A binder for this site on the bacterial ribonuclease VapC had to satisfy two kinds of chemistry at once. The helices offered hydrophobic side chains and the flat, exposed backbone of glycines, but among them stood arginines, lysines and carboxylates, which are costly to take out of water without a polar partner.

The target sequence was: MLFDTDVLIWVLRGSRQAAAAIDAAPARFVSIVNYMELIQGARDRKELAGIKKFLSGYFDTLPLTENTGHRAAIYIEEYGISSGMRLADALIAATAVEHCIPVCTGNVKHYKIVKELEIVQFKKTGKG

The starting binder, a nanobody, was: DVQLQESGGGLVQAGGSLRLSCAASGSVASMLVVGWWRQAPGKEREFVARIFFGDSTELADSVKGRFTISIDSAENTLALQMNRLKPEDTAVYYCFAIDGGSYWGQGTQVTVSS

Nothing was measured at the bench: all structures and outcomes were computed. Residues are numbered sequentially along each chain, not by an antibody scheme.

In the starting model, the nanobody's CDR2 lay along the target from Arg43 to Lys53, CDR1 touched target Leu12, Gly50 and Phe54, and CDR3 reached target Arg13, Gly14 and Tyr58. Framework residues covered much of the target stretch from Trp10 to Arg16. Each candidate was made from the reference, the best design up to that point, and compared with it.

The first candidate was F52L/I98W. In CDR2, Phe52 sat against target Leu12, Glu47, Gly50 and Ile51, while Ile98 in CDR3 only grazed target Val11, Leu12, Gly14 and Tyr58. The pair scored far below the reference, and no reliable binding geometry emerged. Leucine may have been unable to fill the space left by the ring at 52, though this candidate could not separate the two mutations.

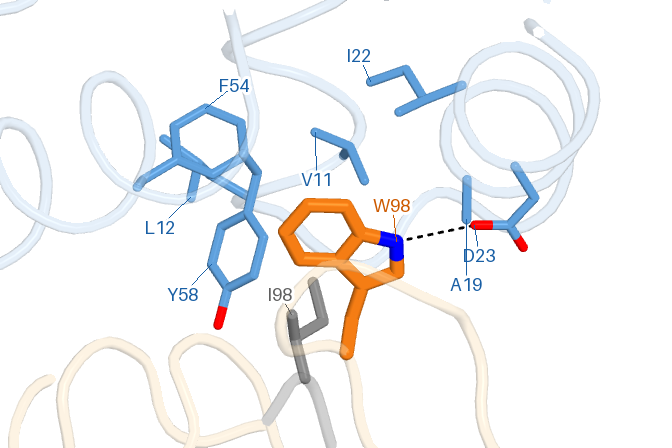
The I98W site near target Val11, Phe54 and Tyr58, with the old side chain gray, the new one orange and target residues blue. The close-ups each come from a single predicted structure, whose polar contacts are dashed; a bond that most other predictions lack is treated as absent in the text.

F52Y/S56G added a hydroxyl to the same ring and removed the side chain of Ser56, a CDR2 residue hydrogen-bonded to target Arg43 and Glu47. The calculation strongly disfavored it and could not place the nanobody with confidence. A hydroxyl may fit poorly beside target Leu12 and Ile51, and glycine would both give up a polar group and loosen the loop.

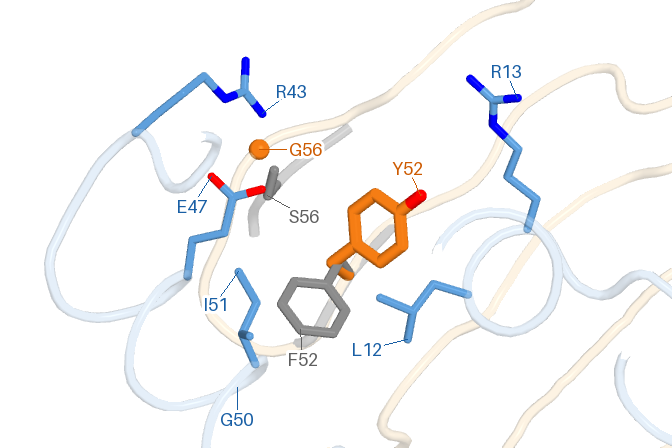
F52Y/S56G laid onto the earlier design's pose, with target Leu12, Arg43, Glu47 and Ile51.

In D55E/I98Y, the lightly engaged Ile98 became tyrosine, and CDR2's Asp55, which leaned on target Lys46 close to the like charge of Asp44, grew by a methylene. This scored far below the reference. With no trustworthy complex the cause stayed unclear, although glutamate would have kept the potentially repulsive charge.

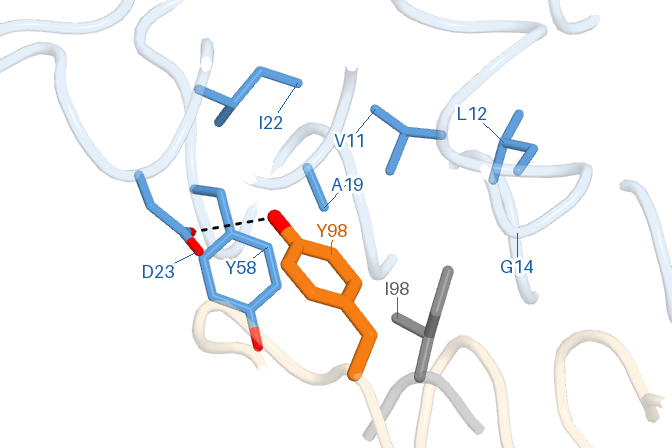
I98Y with target Val11, Leu12, Gly14 and Tyr58 around it.

S56Y/E58Q changed two polar residues of CDR2: Ser56, the partner of target Arg43 and Glu47, and Glu58, which formed a salt bridge with target Arg13. It was heavily disfavored, and its placement was uncertain. Glutamine can hydrogen-bond to arginine but cannot balance its charge, and tyrosine probably carried its hydroxyl too far out to stand in for serine.

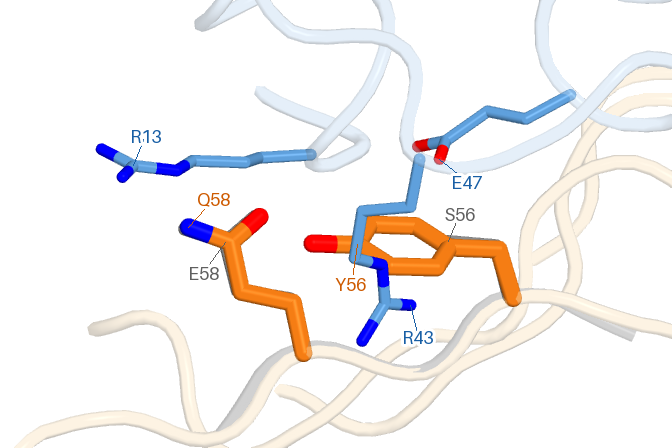
S56Y/E58Q superimposed on the earlier design's pose, beside target Arg13, Arg43 and Glu47.

Next came F52N/T57E, which replaced the ring lying between target Leu12 and Ile51 and altered Thr57, whose backbone hydrogen-bonded to target Arg43. The candidate fell far below the reference, with no dependable model of the complex. A backbone bond need not depend on the side chain, so the likelier culprit was the small polar amide in a largely hydrophobic spot.

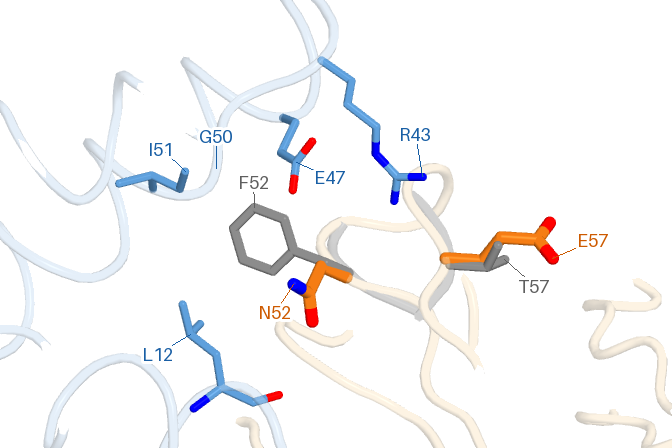
F52N/T57E with target Leu12, Arg43, Glu47, Gly50 and Ile51.

F53G/E58L removed the CDR2 ring that lay across target Lys46, Ala49, Gly50 and Lys53, and put leucine in place of the glutamate paired with target Arg13. The calculation disfavored it by a wide margin and settled on no convincing arrangement. Lost packing and a lost charge partner could each have contributed.

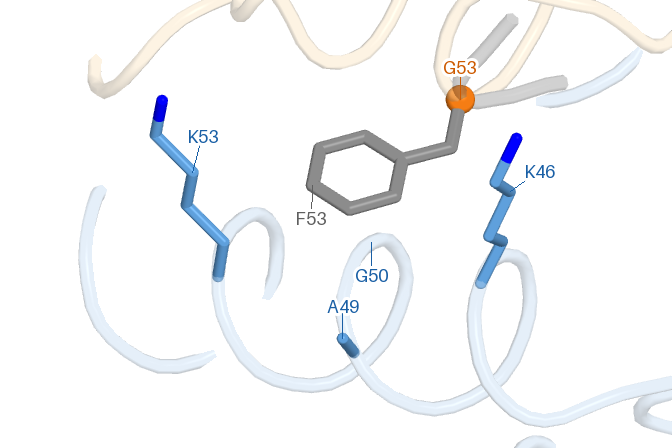
F53G opposite target Lys46, Ala49, Gly50 and Lys53.

G54L/D99E involved Gly54 in CDR2, which brushed target Lys46, and Asp99 in CDR3, which brushed target Tyr58. It scored about level with the reference and was not kept. Leu54 found no lasting partner, Glu99 remained at the fringe of Tyr58, and the binder's Phe53 lost its contact with Lys46. Apparently neither new side chain reached anything useful.

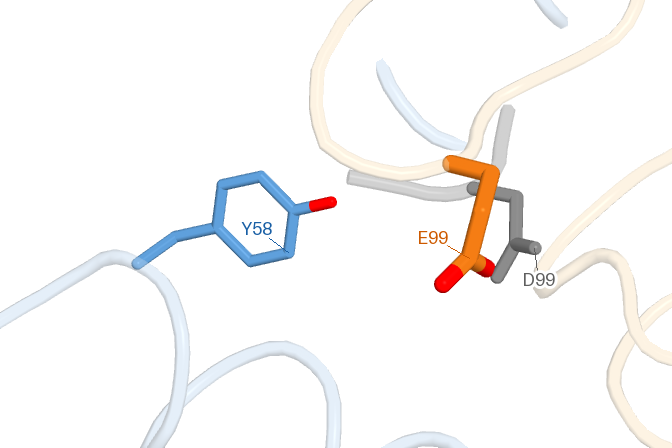
D99E beside target Tyr58.

L32A/F53Y shortened Leu32 in CDR1, which rested on target Gly50 and Phe54, and added a hydroxyl to Phe53 on the same target helix. The result lay far below the reference, and the geometry was too uncertain to read. Because tyrosine preserves the ring whereas alanine discards most of leucine's hydrophobic surface, L32A seemed the more probable cause.

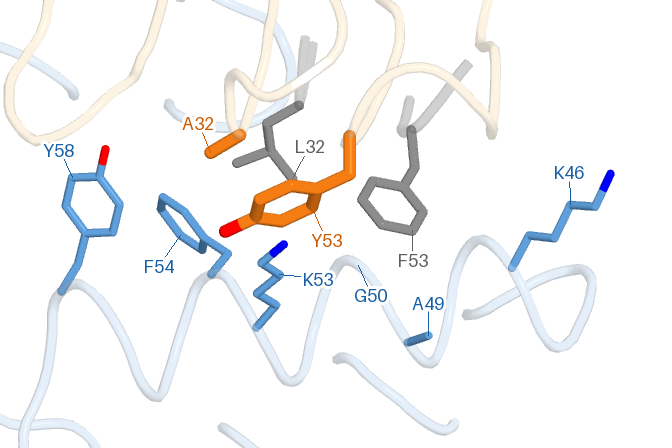
L32A/F53Y with target Lys46, Gly50, Lys53 and Phe54.

F53G/D55V changed two residues that both touched target Lys46, with Asp55 also lying near target Asp44. It scored plainly below the reference. Here the complex could be interpreted: Val55 still leaned on Lys46, but Gly53 made no persistent contact. Any relief of charge repulsion seemingly failed to repay the missing ring. The milder loss than with F53G/E58L also hinted that changing Glu58 had mattered there.

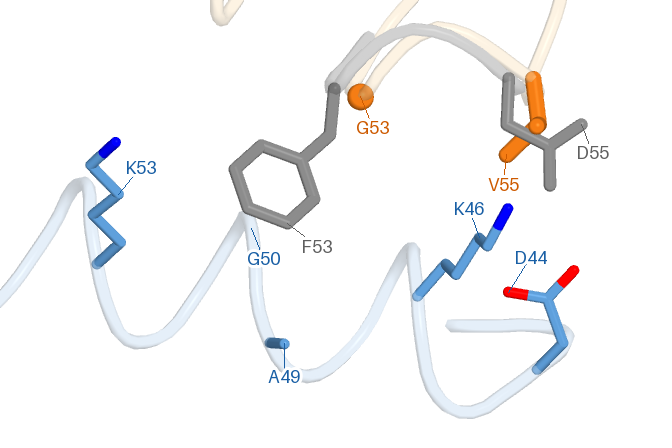
F53G/D55V with target Asp44, Lys46, Ala49, Gly50 and Lys53.

In L32I/G101V, the leucine on target Gly50 and Phe54 became its isomer, and CDR3's Gly101, whose backbone hydrogen-bonded to target Tyr58, gained a side chain. This was strongly disfavored, leaving no credible binding mode. Both new residues branch next to the backbone, which might have spoiled the fit at 32 or the loop conformation at 101.

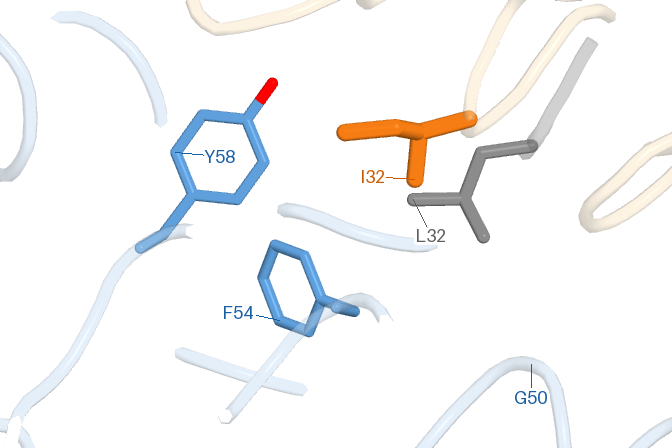
L32I near target Gly50, Phe54 and Tyr58.

F53Y/I98W combined mutations at Phe53, on the target helix between Lys46 and Lys53, and at Ile98, in glancing contact with target Val11, Leu12, Gly14 and Tyr58. It scored far above the reference and took its place, so both mutations were carried forward. Tyr53 kept the contacts of phenylalanine, while Trp98 now packed against target Val11, Phe54 and Tyr58. The binder's Asp99 gained backbone and side-chain hydrogen bonds to Tyr58, and its framework Trp37 gained packing against target Arg13.

The indole plausibly covered a hydrophobic patch that isoleucine had hardly reached, although neither mutation was tested alone. Both had appeared in disfavored candidates, which strengthened the suspicion against their earlier partners, F52L and L32A.

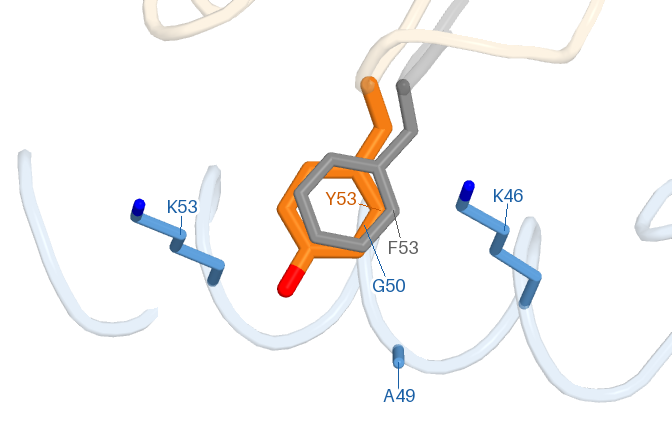
F53Y against target Lys46, Ala49, Gly50 and Lys53.

On this new reference, F96Q/D99W altered CDR3 at Phe96, which lay over target Arg13 and Gly14, and at Asp99, now bonded to target Tyr58. The calculation put it far below the reference and gave no secure placement. Glutamine lacks a broad face to lay over a glycine, and tryptophan probably could not reproduce the hydrogen bonding of a small carboxylate.

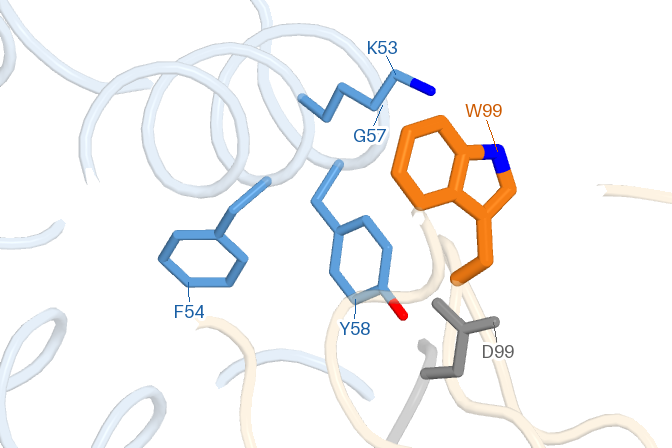
D99W with target Lys53, Phe54, Gly57 and Tyr58.

V33I/D99F enlarged Val33, the CDR1 contact with target Leu12, and exchanged the aspartate facing target Tyr58 for phenylalanine. It too was heavily disfavored, with no interface firm enough to inspect. Since glutamate had been tolerated at 99 in the starting design, aromatic bulk or loss of the acid may have been at fault, though crowding at 33 remained possible.

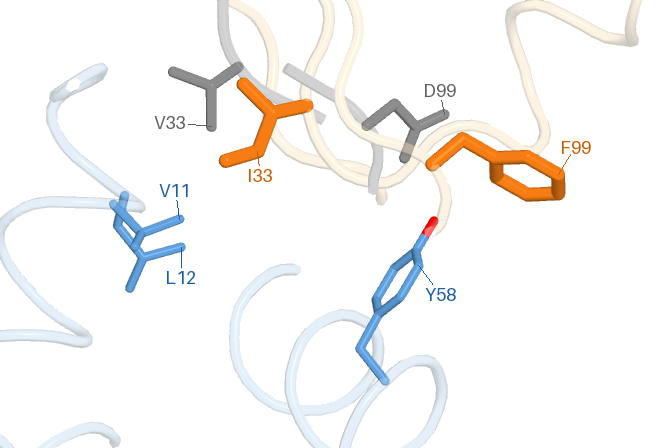
V33I/D99F with target Val11, Leu12 and Tyr58.

L32F/S56F placed rings at Leu32, which in this reference touched target Phe54, and at Ser56, still bonded to target Arg43 and Glu47. The candidate scored far lower than the reference, and its orientation was unresolved. Phenylalanine has no hydroxyl to offer those charged residues, and either ring may have been too large for its position.

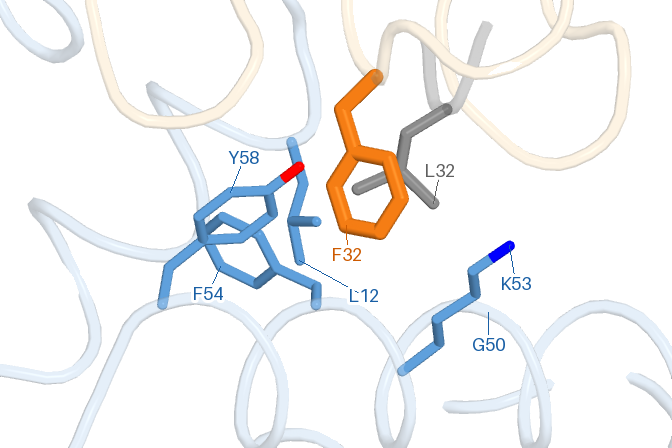
L32F among target Leu12, Gly50, Lys53, Phe54 and Tyr58.

Y53V/W98L put aliphatic residues in place of Tyr53, spanning target Lys46 to Lys53, and Trp98, against target Val11, Phe54 and Tyr58. The calculation strongly disfavored the exchange and yielded no reliable complex. The smaller side chains presumably could not cover the same surfaces, suggesting that hydrophobicity alone was insufficient.

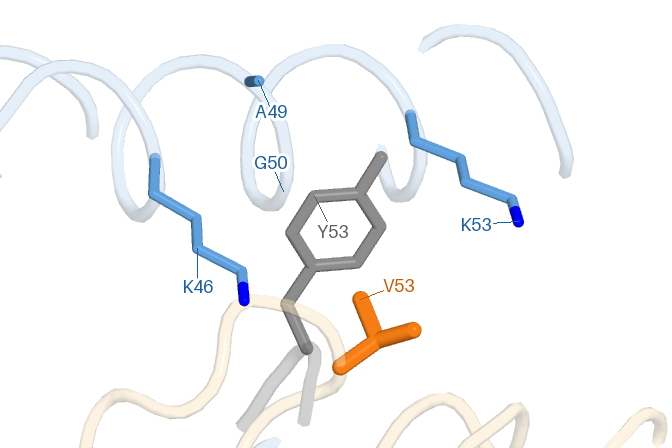
Y53V overlaid on the earlier design's pose, with target Lys46, Ala49, Gly50 and Lys53.

Y53R/F96R substituted arginine for the ring between target Lys46 and Lys53 and for the ring on target Arg13 and Gly14. It came out far below the reference, without a well-defined docking. Each mutation brought positive charge to an already positive part of the target, so repulsion may have compounded the loss of aromatic packing.

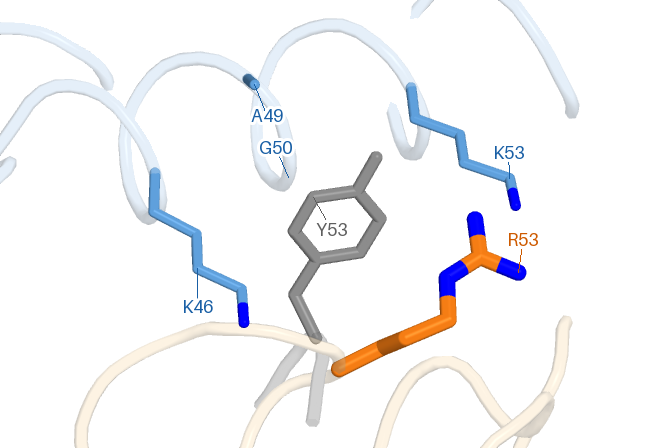
Y53R set onto the earlier design's pose, near target Lys46, Ala49, Gly50 and Lys53.

M31F/S102L changed Met31 in CDR1, which had no stable contact with the target, and Ser102 in CDR3, which just reached target Ala19. The calculation strongly favored it, and it became the reference. Leu102 packed against target Gly14, Arg16 and Ala19, whereas Phe31 remained without a steady partner. The binder gave up the packing of Trp37 on target Arg13 and the side-chain hydrogen bond from Asp99 to target Tyr58. The contacts pointed to leucine extending the nonpolar interface, perhaps along the arginine's aliphatic stem, but an indirect contribution from Phe31 could not be excluded.

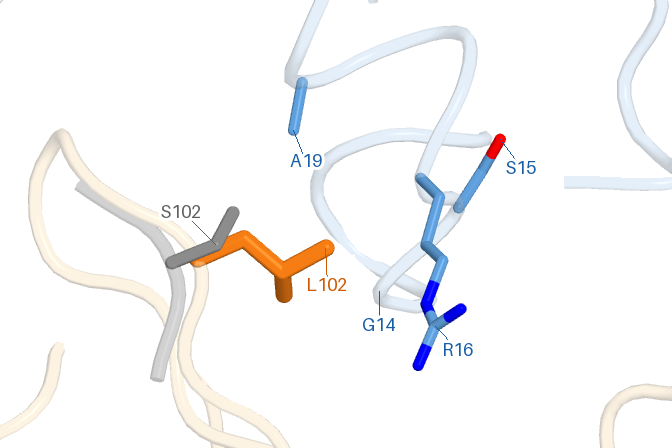
S102L with target Gly14, Ser15, Arg16 and Ala19.

The best design overall thus carried M31F/F53Y/I98W/S102L. It scored far above the starting nanobody, and its interface was predicted with confidence.

Its sequence was: DVQLQESGGGLVQAGGSLRLSCAASGSVASFLVVGWWRQAPGKEREFVARIFYGDSTELADSVKGRFTISIDSAENTLALQMNRLKPEDTAVYYCFAWDGGLYWGQGTQVTVSS

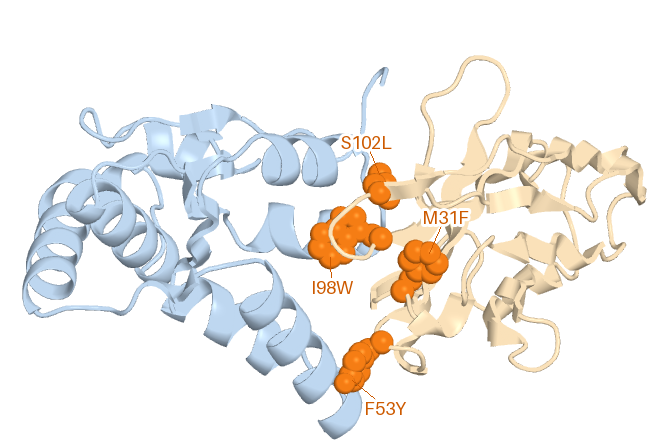
The whole final complex, with the target pale blue, the binder pale orange and the side chains that differ from the start as orange spheres.

For this target, the predictions favored a binder that laid aromatic rings over small and hydrophobic residues: Phe52 by target Leu12, Gly50 and Ile51, tyrosine or phenylalanine at 53 across target Ala49 and Gly50, and Phe96 over target Arg13 and Gly14. The binder's Leu32 and Val33 supplied aliphatic packing, supported by framework Trp37, Phe47 and Trp104. Both gains included a larger hydrophobic residue at a CDR3 position that had scarcely met the target, with Trp98 reaching target Val11, Phe54 and Tyr58, and Leu102 reaching target Gly14, Arg16 and Ala19. The favored designs also kept specific polar partners: a small hydroxyl at 56 for target Arg43 and Glu47, a carboxylate at 58 for target Arg13, and backbone hydrogen bonds from 57 and 99 to target Arg43 and Tyr58, respectively.

Because mutations always came in pairs, each positional preference remained an inference. Within that limit, the predictions argued against replacing the binder's Phe52 or Leu32 even with close relatives, removing the ring at 53 or 96, giving up Ser56 or Glu58, placing an aromatic residue at 99, and pointing new positive charge at the target's lysines and arginines.